# Tuning a minibinder against a Burkholderia SnoaL-like protein

The target is a SnoaL-like domain-containing protein from Burkholderia. Its site combines helical surface, a short stretch of strand and several loops, offering both nonpolar and charged side chains.

Target sequence: MPDLQTLSDHHDIRELVVAYATAIDARDFDALDAVFTSDAAIDYRAMGGIAGRYPDVKAWLRSVLPQFPQYQHMVGNLSIRFDGDTARGRTICFNPMAVAPPDGGTQVMFLGLWYVDRFVRTAHGWRIAERVEERCYGHNVPAVLADATG

Starting minibinder, 80 residues: SDDEDDEGLTPEERERKKTERGDKAFIEYAKMHAEPQGGKAKNFLKKLDKLDKLYDKYVDKDFEKAQEIFKEAVKLVGDF

In silico complex, binder last:
Amino acid sequence: MPDLQTLSDHHDIRELVVAYATAIDARDFDALDAVFTSDAAIDYRAMGGIAGRYPDVKAWLRSVLPQFPQYQHMVGNLSIRFDGDTARGRTICFNPMAVAPPDGGTQVMFLGLWYVDRFVRTAHGWRIAERVEERCYGHNVPAVLADATG
Amino acid sequence: SDDEDDEGLTPEERERKKTERGDKAFIEYAKMHAEPQGGKAKNFLKKLDKLDKLYDKYVDKDFEKAQEIFKEAVKLVGDF
């Protein structure tokens, strides 16, 4: 039976990963300040995004995501390994996204990916310090976006 | 990991090309999203097209400058 601290750390990291998805789906990009360290290194290029530090990636997310009429980020199947005040995790993300106005017909693309994360314990709780997307698949992706994913 | 570097690119050149593809997709999608909005988007599209051309001018010459231009494009899109 794991002790209370171990259970709490697992709970907190799972809540953190869910908080990311909740914030992004709600388009509450300021809520991401409680998810990432202020200088987190983020690389979203495997799925056609950018790489950079958290402030730049936050600005990019705020600019790009409102252009998609509807989307969801479903996260799950977390594997987590602890090393003292750090942890590494790998999380499945299932990410359907609409790519056109509803009235003009709707194309939904389906992105499958993993978040490969390094977590750090901070004075304010666990935070993501490094994140890399790892591509699994893209389906029904419009041509304008397809070249960016390789 | 994805190993496409045997085409003679250094790791740095390969990372730059990956970034460029994402940057270009962002700009192209923003144009595509805005075009149906007609006159409402006219000034936005003109400004974004200027930044797109300026990005292309610098991306192979001065990647750091191209990234600054891209940040301007990100801000322009976010303000629209």

The binder meets the site with its first and third helices. Each candidate is made from, and compared with, the best design so far, called the reference. All structures and outcomes here are computed, and none comes from an experiment.

## 1. A30Q

What happens when a small residue in binder helix 1 becomes glutamine?

A30Q is predicted to impair binding severely, and is dropped. Binder Ala30 only grazes target Gln67, and glutamine adds just glancing contact with target Ser63 and Val64. Meanwhile, binder Tyr29 stops packing against target Gln67, and binder Val74 and Gly78 lose their backbone hydrogen bonds to target Ser63. The longer side chain may wedge the surfaces apart.

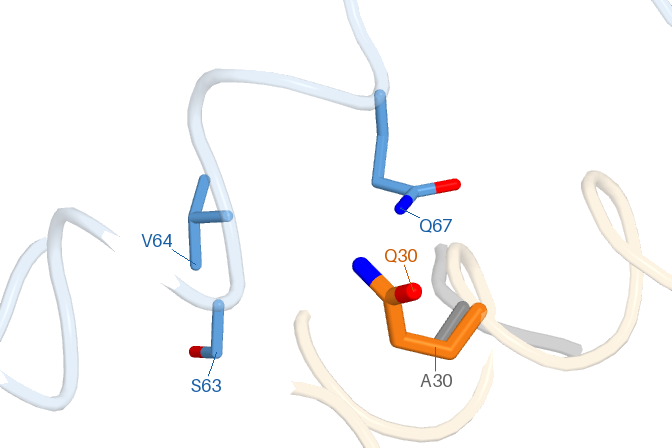
A30Q beside target Ser63, Val64 and Gln67, with the old side chain gray, the new one orange and target residues blue. These views use one predicted model apiece and draw its polar contacts as dashes; the text counts only contacts that most of the models share.

## 2. G22Y

How does an aromatic ring fare in place of this helix 1 glycine?

G22Y is computed to be strongly unfavorable, so the reference stands. Glycine lies lightly against target Gly48, Gly49 and Ala148. Tyrosine packs against target Arg45, Gly48 and Ala148 and hydrogen-bonds to the arginine's backbone. However, binder Glu15 loses its backbone hydrogen bond to that arginine and binder Lys18 its packing, suggesting that the ring displaces more useful contacts.

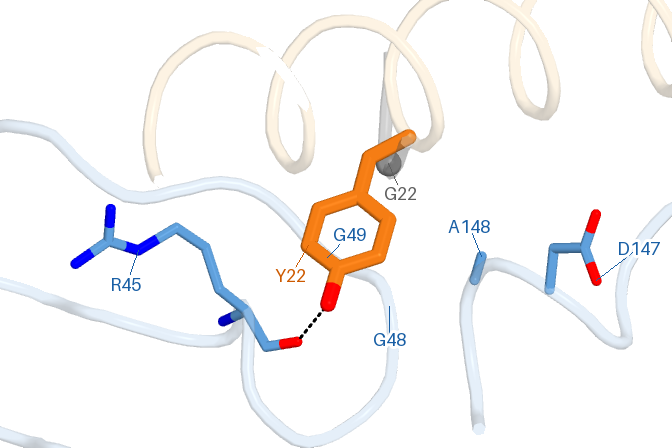
G22Y among target Arg45, Gly48, Gly49, Asp147 and Ala148.

## 3. G78A

What does an added methyl group do near the end of helix 3?

G78A is predicted to improve binding and enters the reference. Alanine keeps the backbone hydrogen bond to target Ser63 and now also rests against that residue. The methyl probably fills a small gap, and alanine's greater preference for helices may help too.

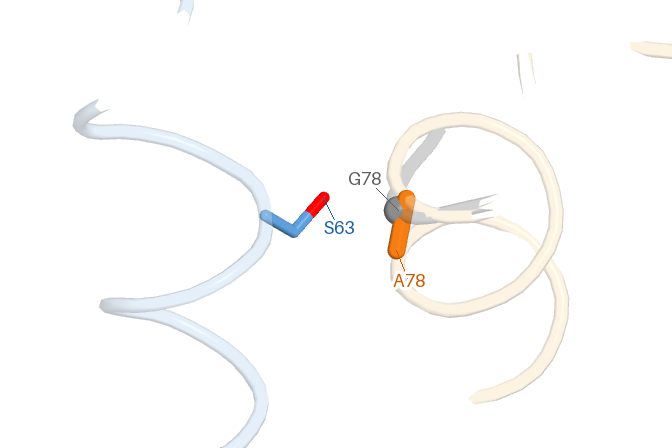
G78A next to target Ser63.

## 4. M32Y

How does tyrosine compare with methionine at this helix 1 position?

M32Y is expected to enhance affinity and is carried forward. Methionine contacts target Pro102 and Val144, while tyrosine reaches Pro101 as well. Binder Pro36 gains packing with target Pro102, and binder Val74 with target Ala59, although binder Tyr29 loses a hydrogen bond to the target Gln67 backbone. Aromatic rings suit proline surfaces, but the benefit could also come from these wider adjustments.

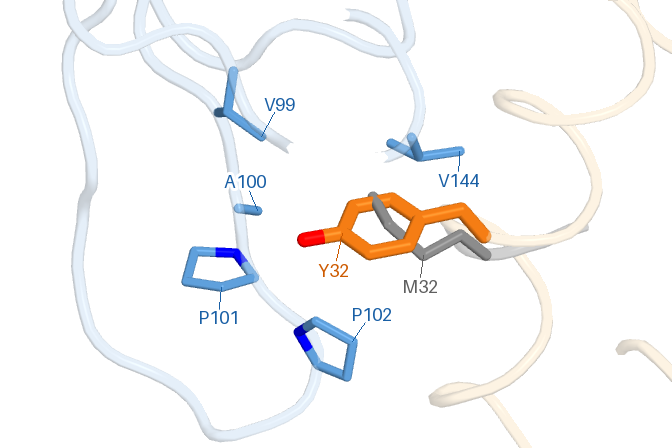
M32Y with target Val99, Ala100, Pro101, Pro102 and Val144.

## 5. T19K, E28L, F70Y, K71R

What follows from changing both contacting helices at once?

The candidate with T19K, E28L, F70Y and K71R is predicted to bind far worse and is discarded. It cannot be placed reliably on the target. In the reference, binder Thr19 hydrogen-bonds to target Arg45, binder Phe70 lies against target Ile50 and Trp60, and binder Lys71 pairs with target Asp56. Lysine at 19 might repel the arginine, but no mutation can be singled out.

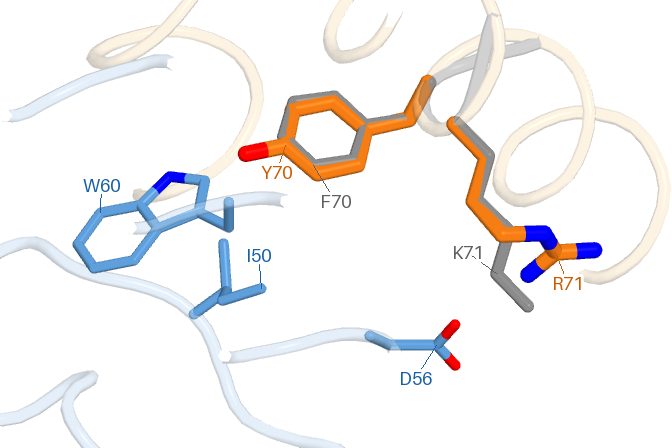
F70Y and K71R laid onto the earlier design's pose, near target Ile50, Asp56 and Trp60.

## 6. F70E

What if an acid replaces this phenylalanine in helix 3?

F70E is expected to reduce affinity sharply and is not kept. Packing against target Ile50 and Trp60 disappears, and glutamate finds no lasting partner. The binder shifts, separating its Tyr29 from target Val144 and its Tyr32 and Pro36 from target Pro102. A charge is probably costly beside this nonpolar patch.

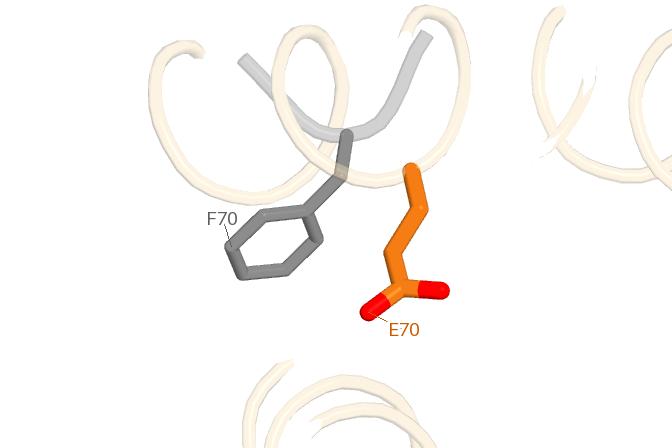
F70E with the old binder laid onto the new pose and no target residue close enough to draw.

## 7. P36S

How does serine compare with this proline in helix 1?

P36S leaves predicted binding about the same, and the reference keeps proline. Contact with target Pro102 is lost and serine forms nothing steady in its place, so that contact appears to contribute little.

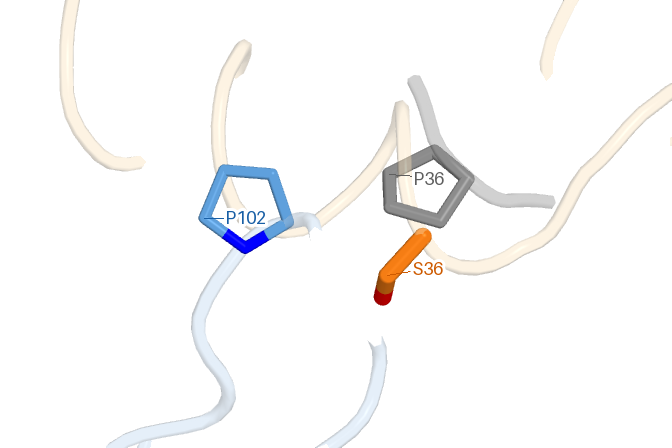
P36S near target Pro102.

## 8. F26L

What comes of exchanging a ring for a branched side chain in helix 1?

F26L is computed to be highly unfavorable, so phenylalanine stays. The ring covers target Trp60, Ser63 and Val64, whereas leucine keeps only Trp60 and Val64. Binder Val77 gains packing with target Ser63, but binder Val74 and Ala78 lose their backbone hydrogen bonds to it. The broad ring may set the spacing that lets helix 3 sit properly.

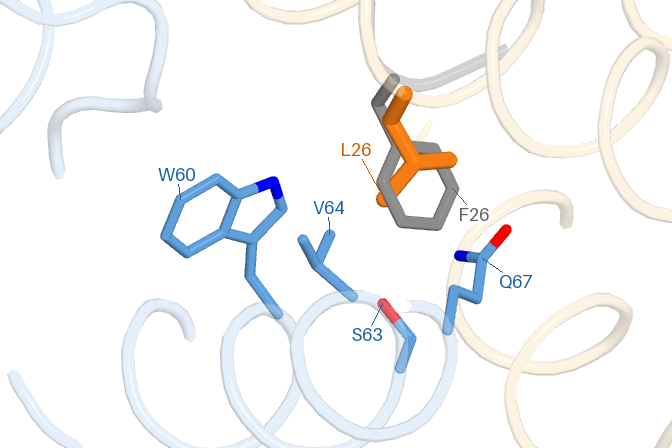
F26L facing target Trp60, Ser63, Val64 and Gln67.

## 9. T19D, D23Q, H33N, V74I

How do three polar swaps in helix 1 combine with a larger side chain in helix 3?

Together, T19D, D23Q, H33N and V74I are predicted to improve binding, and all join the reference. Binder Asp19 turns a hydrogen bond with target Arg45 into a salt bridge. Binder Asn33 keeps a hydrogen bond to the target Gln67 backbone and trades packing for another hydrogen bond to that residue, which the binder Ala30 backbone now engages too.

Binder Gln23 and Ile74 keep their predecessors' contacts, while binder Phe70 loses target Trp60. Better polar pairing is a plausible cause, though the credit belongs to the group.

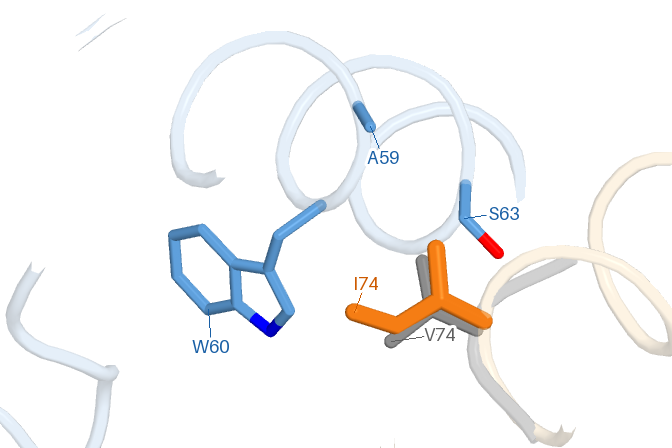
V74I beside target Ala59, Trp60 and Ser63.

## 10. D19V, E28Q, F70Y, K71Y

What results when three charges are removed and a phenylalanine gains a hydroxyl?

D19V, E28Q, F70Y and K71Y are expected to reduce affinity greatly, leaving the reference unchanged. No dependable bound arrangement emerges. Valine and tyrosine cannot reproduce the salt bridges from binder Asp19 to target Arg45 and binder Lys71 to target Asp56, which may explain part of the decline.

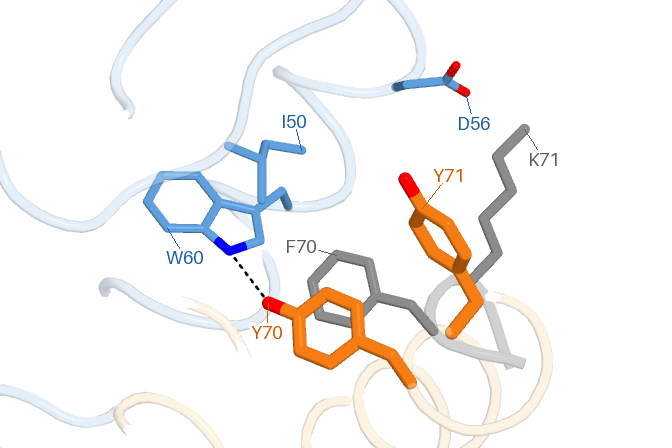
F70Y and K71Y with target Ile50, Asp56 and Trp60.

## 11. Y32A

What happens when this helix 1 tyrosine is trimmed to alanine?

Y32A is computed to be roughly neutral, and tyrosine is retained. Alanine gives up a hydrogen bond to the target Ala100 backbone and packing against target Val144. Binder Ala30 and Asn33 also lose backbone-mediated hydrogen bonds with target Gln67. The contacts do not explain why so little changes, but the ring seems dispensable in this reference despite the earlier gain.

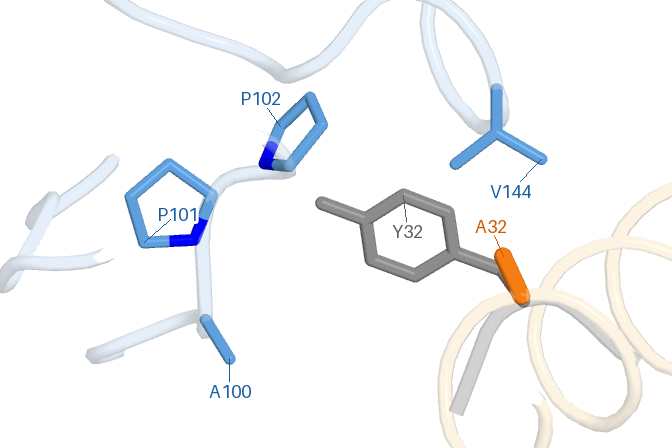
Y32A near target Ala100, Pro101, Pro102 and Val144.

## 12. D19G, R21G, A30Q, K71I

How do two glycines and a glutamine in helix 1 fare alongside isoleucine in helix 3?

D19G, R21G, A30Q and K71I are predicted to impair binding heavily and are set aside. The binder's placement becomes uncertain. The mutations remove the side chains that pair with target Arg45 and Asp56, as well as binder Arg21, which leans on target Asp147. Glycines may also loosen the helix, and A30Q was already unfavorable alone, so several causes are possible.

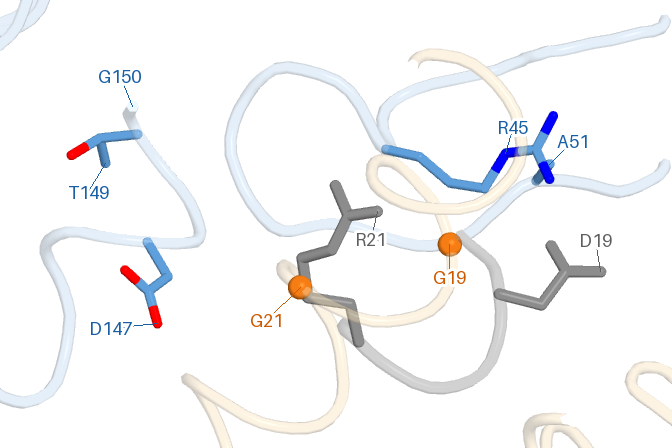
R21G and D19G with target Arg45, Ala51, Asp147, Thr149 and Gly150.

## 13. K18D, R21N, F26L, I74M

What if two basic residues and two nonpolar residues change together?

With K18D, R21N, F26L and I74M, the candidate is predicted to bind much worse and is rejected. It sits differently on the target. Binder residue 18 moves from target Arg45 to Ser63, and binder residue 21 leaves target Asp147. Binder Leu26 slides toward target Gln67 and Phe68, while binder Met74 abandons target Ala59, Trp60 and Ser63. F26L may contribute, given its result alone.

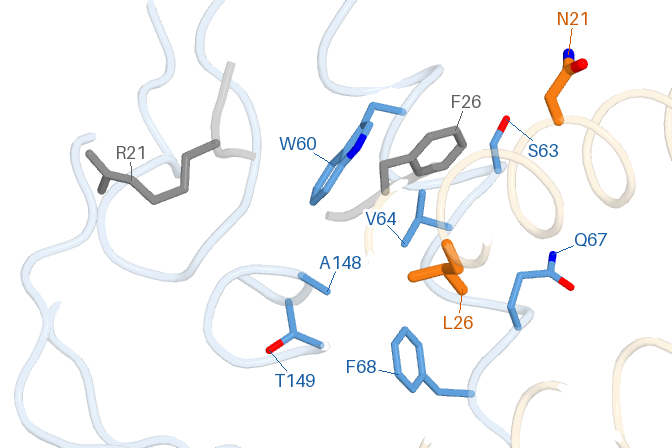
F26L and R21N with target residues including Trp60, Ser63, Val64, Gln67 and Phe68.

## 14. F70I

How does isoleucine compare with phenylalanine here in helix 3?

F70I is expected to leave affinity essentially unchanged, so the reference holds. Phenylalanine now packs only against target Ile50, and isoleucine makes no persistent contact. This suggests that glutamate's charge mattered more than the missing ring in F70E, although that candidate came from an earlier reference.

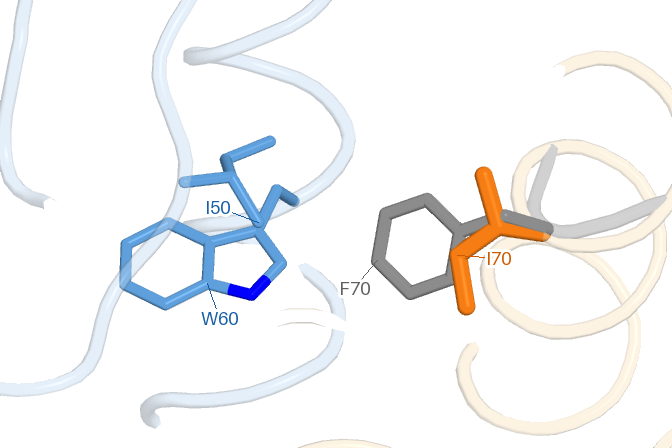
F70I near target Ile50 and Trp60.

## 15. D19K, E28S, Y29A, A30Y

What comes of moving a tyrosine one step along helix 1 while replacing two acids?

The combination of D19K, E28S, Y29A and A30Y is computed to be very unfavorable and goes no further. No trustworthy complex is obtained. Binder Tyr29 ordinarily nestles among target Gln67, Phe68, Val144 and Leu145, a space alanine is unlikely to fill. Crowding at binder position 30 and a positive charge facing target Arg45 could add to the cost.

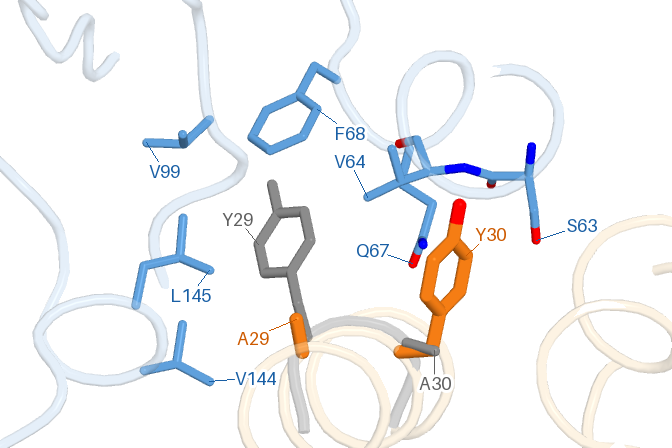
Y29A and A30Y laid onto the earlier design's pose, with target residues including Gln67, Phe68, Val144 and Leu145.

## 16. K18H, D19E, R21K, A25S

How do four swaps between related side chains affect helix 1?

K18H, D19E, R21K and A25S are expected to reduce affinity substantially, and none is adopted. Binder His18 hydrogen-bonds to target Arg45, but binder Glu19 loses the salt bridge and binder Glu15 its backbone hydrogen bond there. Binder Lys21 lets go of target Asp147, binder Ser25 only skims the surface, and backbone-mediated bonds with target Gln67 vanish. Side-chain length and shape seem to matter even where charge is preserved.

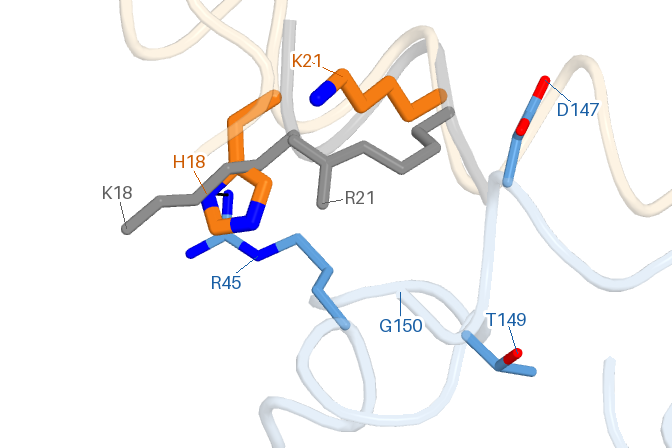
R21K and K18H beside target Arg45, Asp147, Thr149 and Gly150.

## 17. Y29L, A30V, I74L, V77I

What does a new set of branched nonpolar side chains do across both helices?

Y29L, A30V, I74L and V77I are predicted to impair binding markedly, so the reference remains. Binder Leu29 misses target Val144, and binder Val30 touches target Gln67 without the former backbone hydrogen bond. In binder helix 3, Leu74 merely brushes the target and Ile77 makes no stable contact. That helix also loses packing with target Ile50, the salt bridge to Asp56 and hydrogen bonds to Ser63. Nonpolar character apparently cannot substitute for fit.

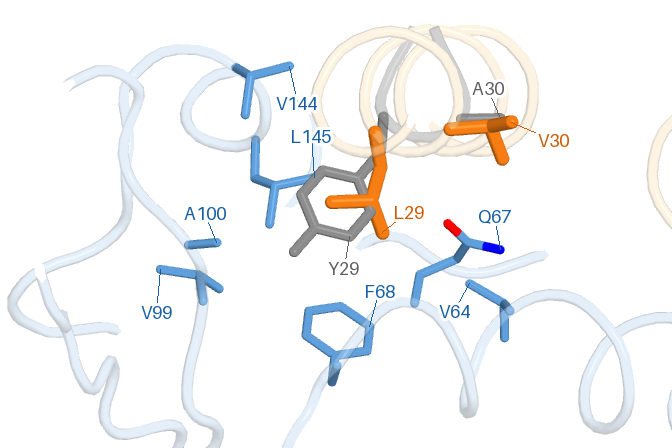
Y29L and A30V among target residues including Val64, Gln67, Phe68, Val144 and Leu145.

## The final design and what the target favors

The best design is candidate 9, carrying T19D, D23Q, M32Y, H33N, V74I and G78A. It is predicted to bind far better than the starting design, with a confidently modelled interface.

Final sequence: SDDEDDEGLTPEERERKKDERGQKAFIEYAKYNAEPQGGKAKNFLKKLDKLDKLYDKYVDKDFEKAQEIFKEAIKLVADF

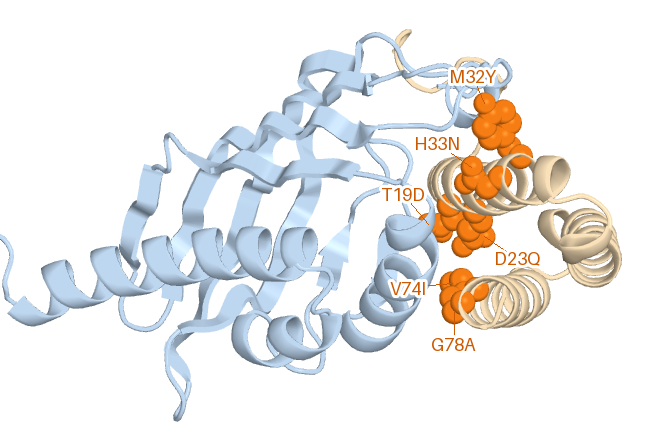
The final complex, with the target pale blue, the binder pale orange and side chains that differ from the start shown as orange spheres.

The predictions favor an aromatic center, with binder Phe26 against target Trp60, Ser63 and Val64, and binder Tyr29 among target Gln67, Phe68, Val144 and Leu145. Of the two, only Phe26 was tested alone. Alanine is preferred to glycine at binder position 78, beside target Ser63.

Around that center, grouped mutations point to matched polar partners: binder Asp19 for target Arg45, binder Asn33 for target Gln67 and binder Lys71 for target Asp56. They also support keeping binder Arg21 against target Asp147 and a beta-branched residue at binder position 74 against target Ala59 and Trp60.

Binder positions 32, 36 and 70 tolerate alanine, serine and isoleucine, respectively. The predictions argue against bulk at binder positions 22 and 30, leucine at 26, an acid at 70, and changes that break the backbone hydrogen bonds from helix 3 to target Ser63.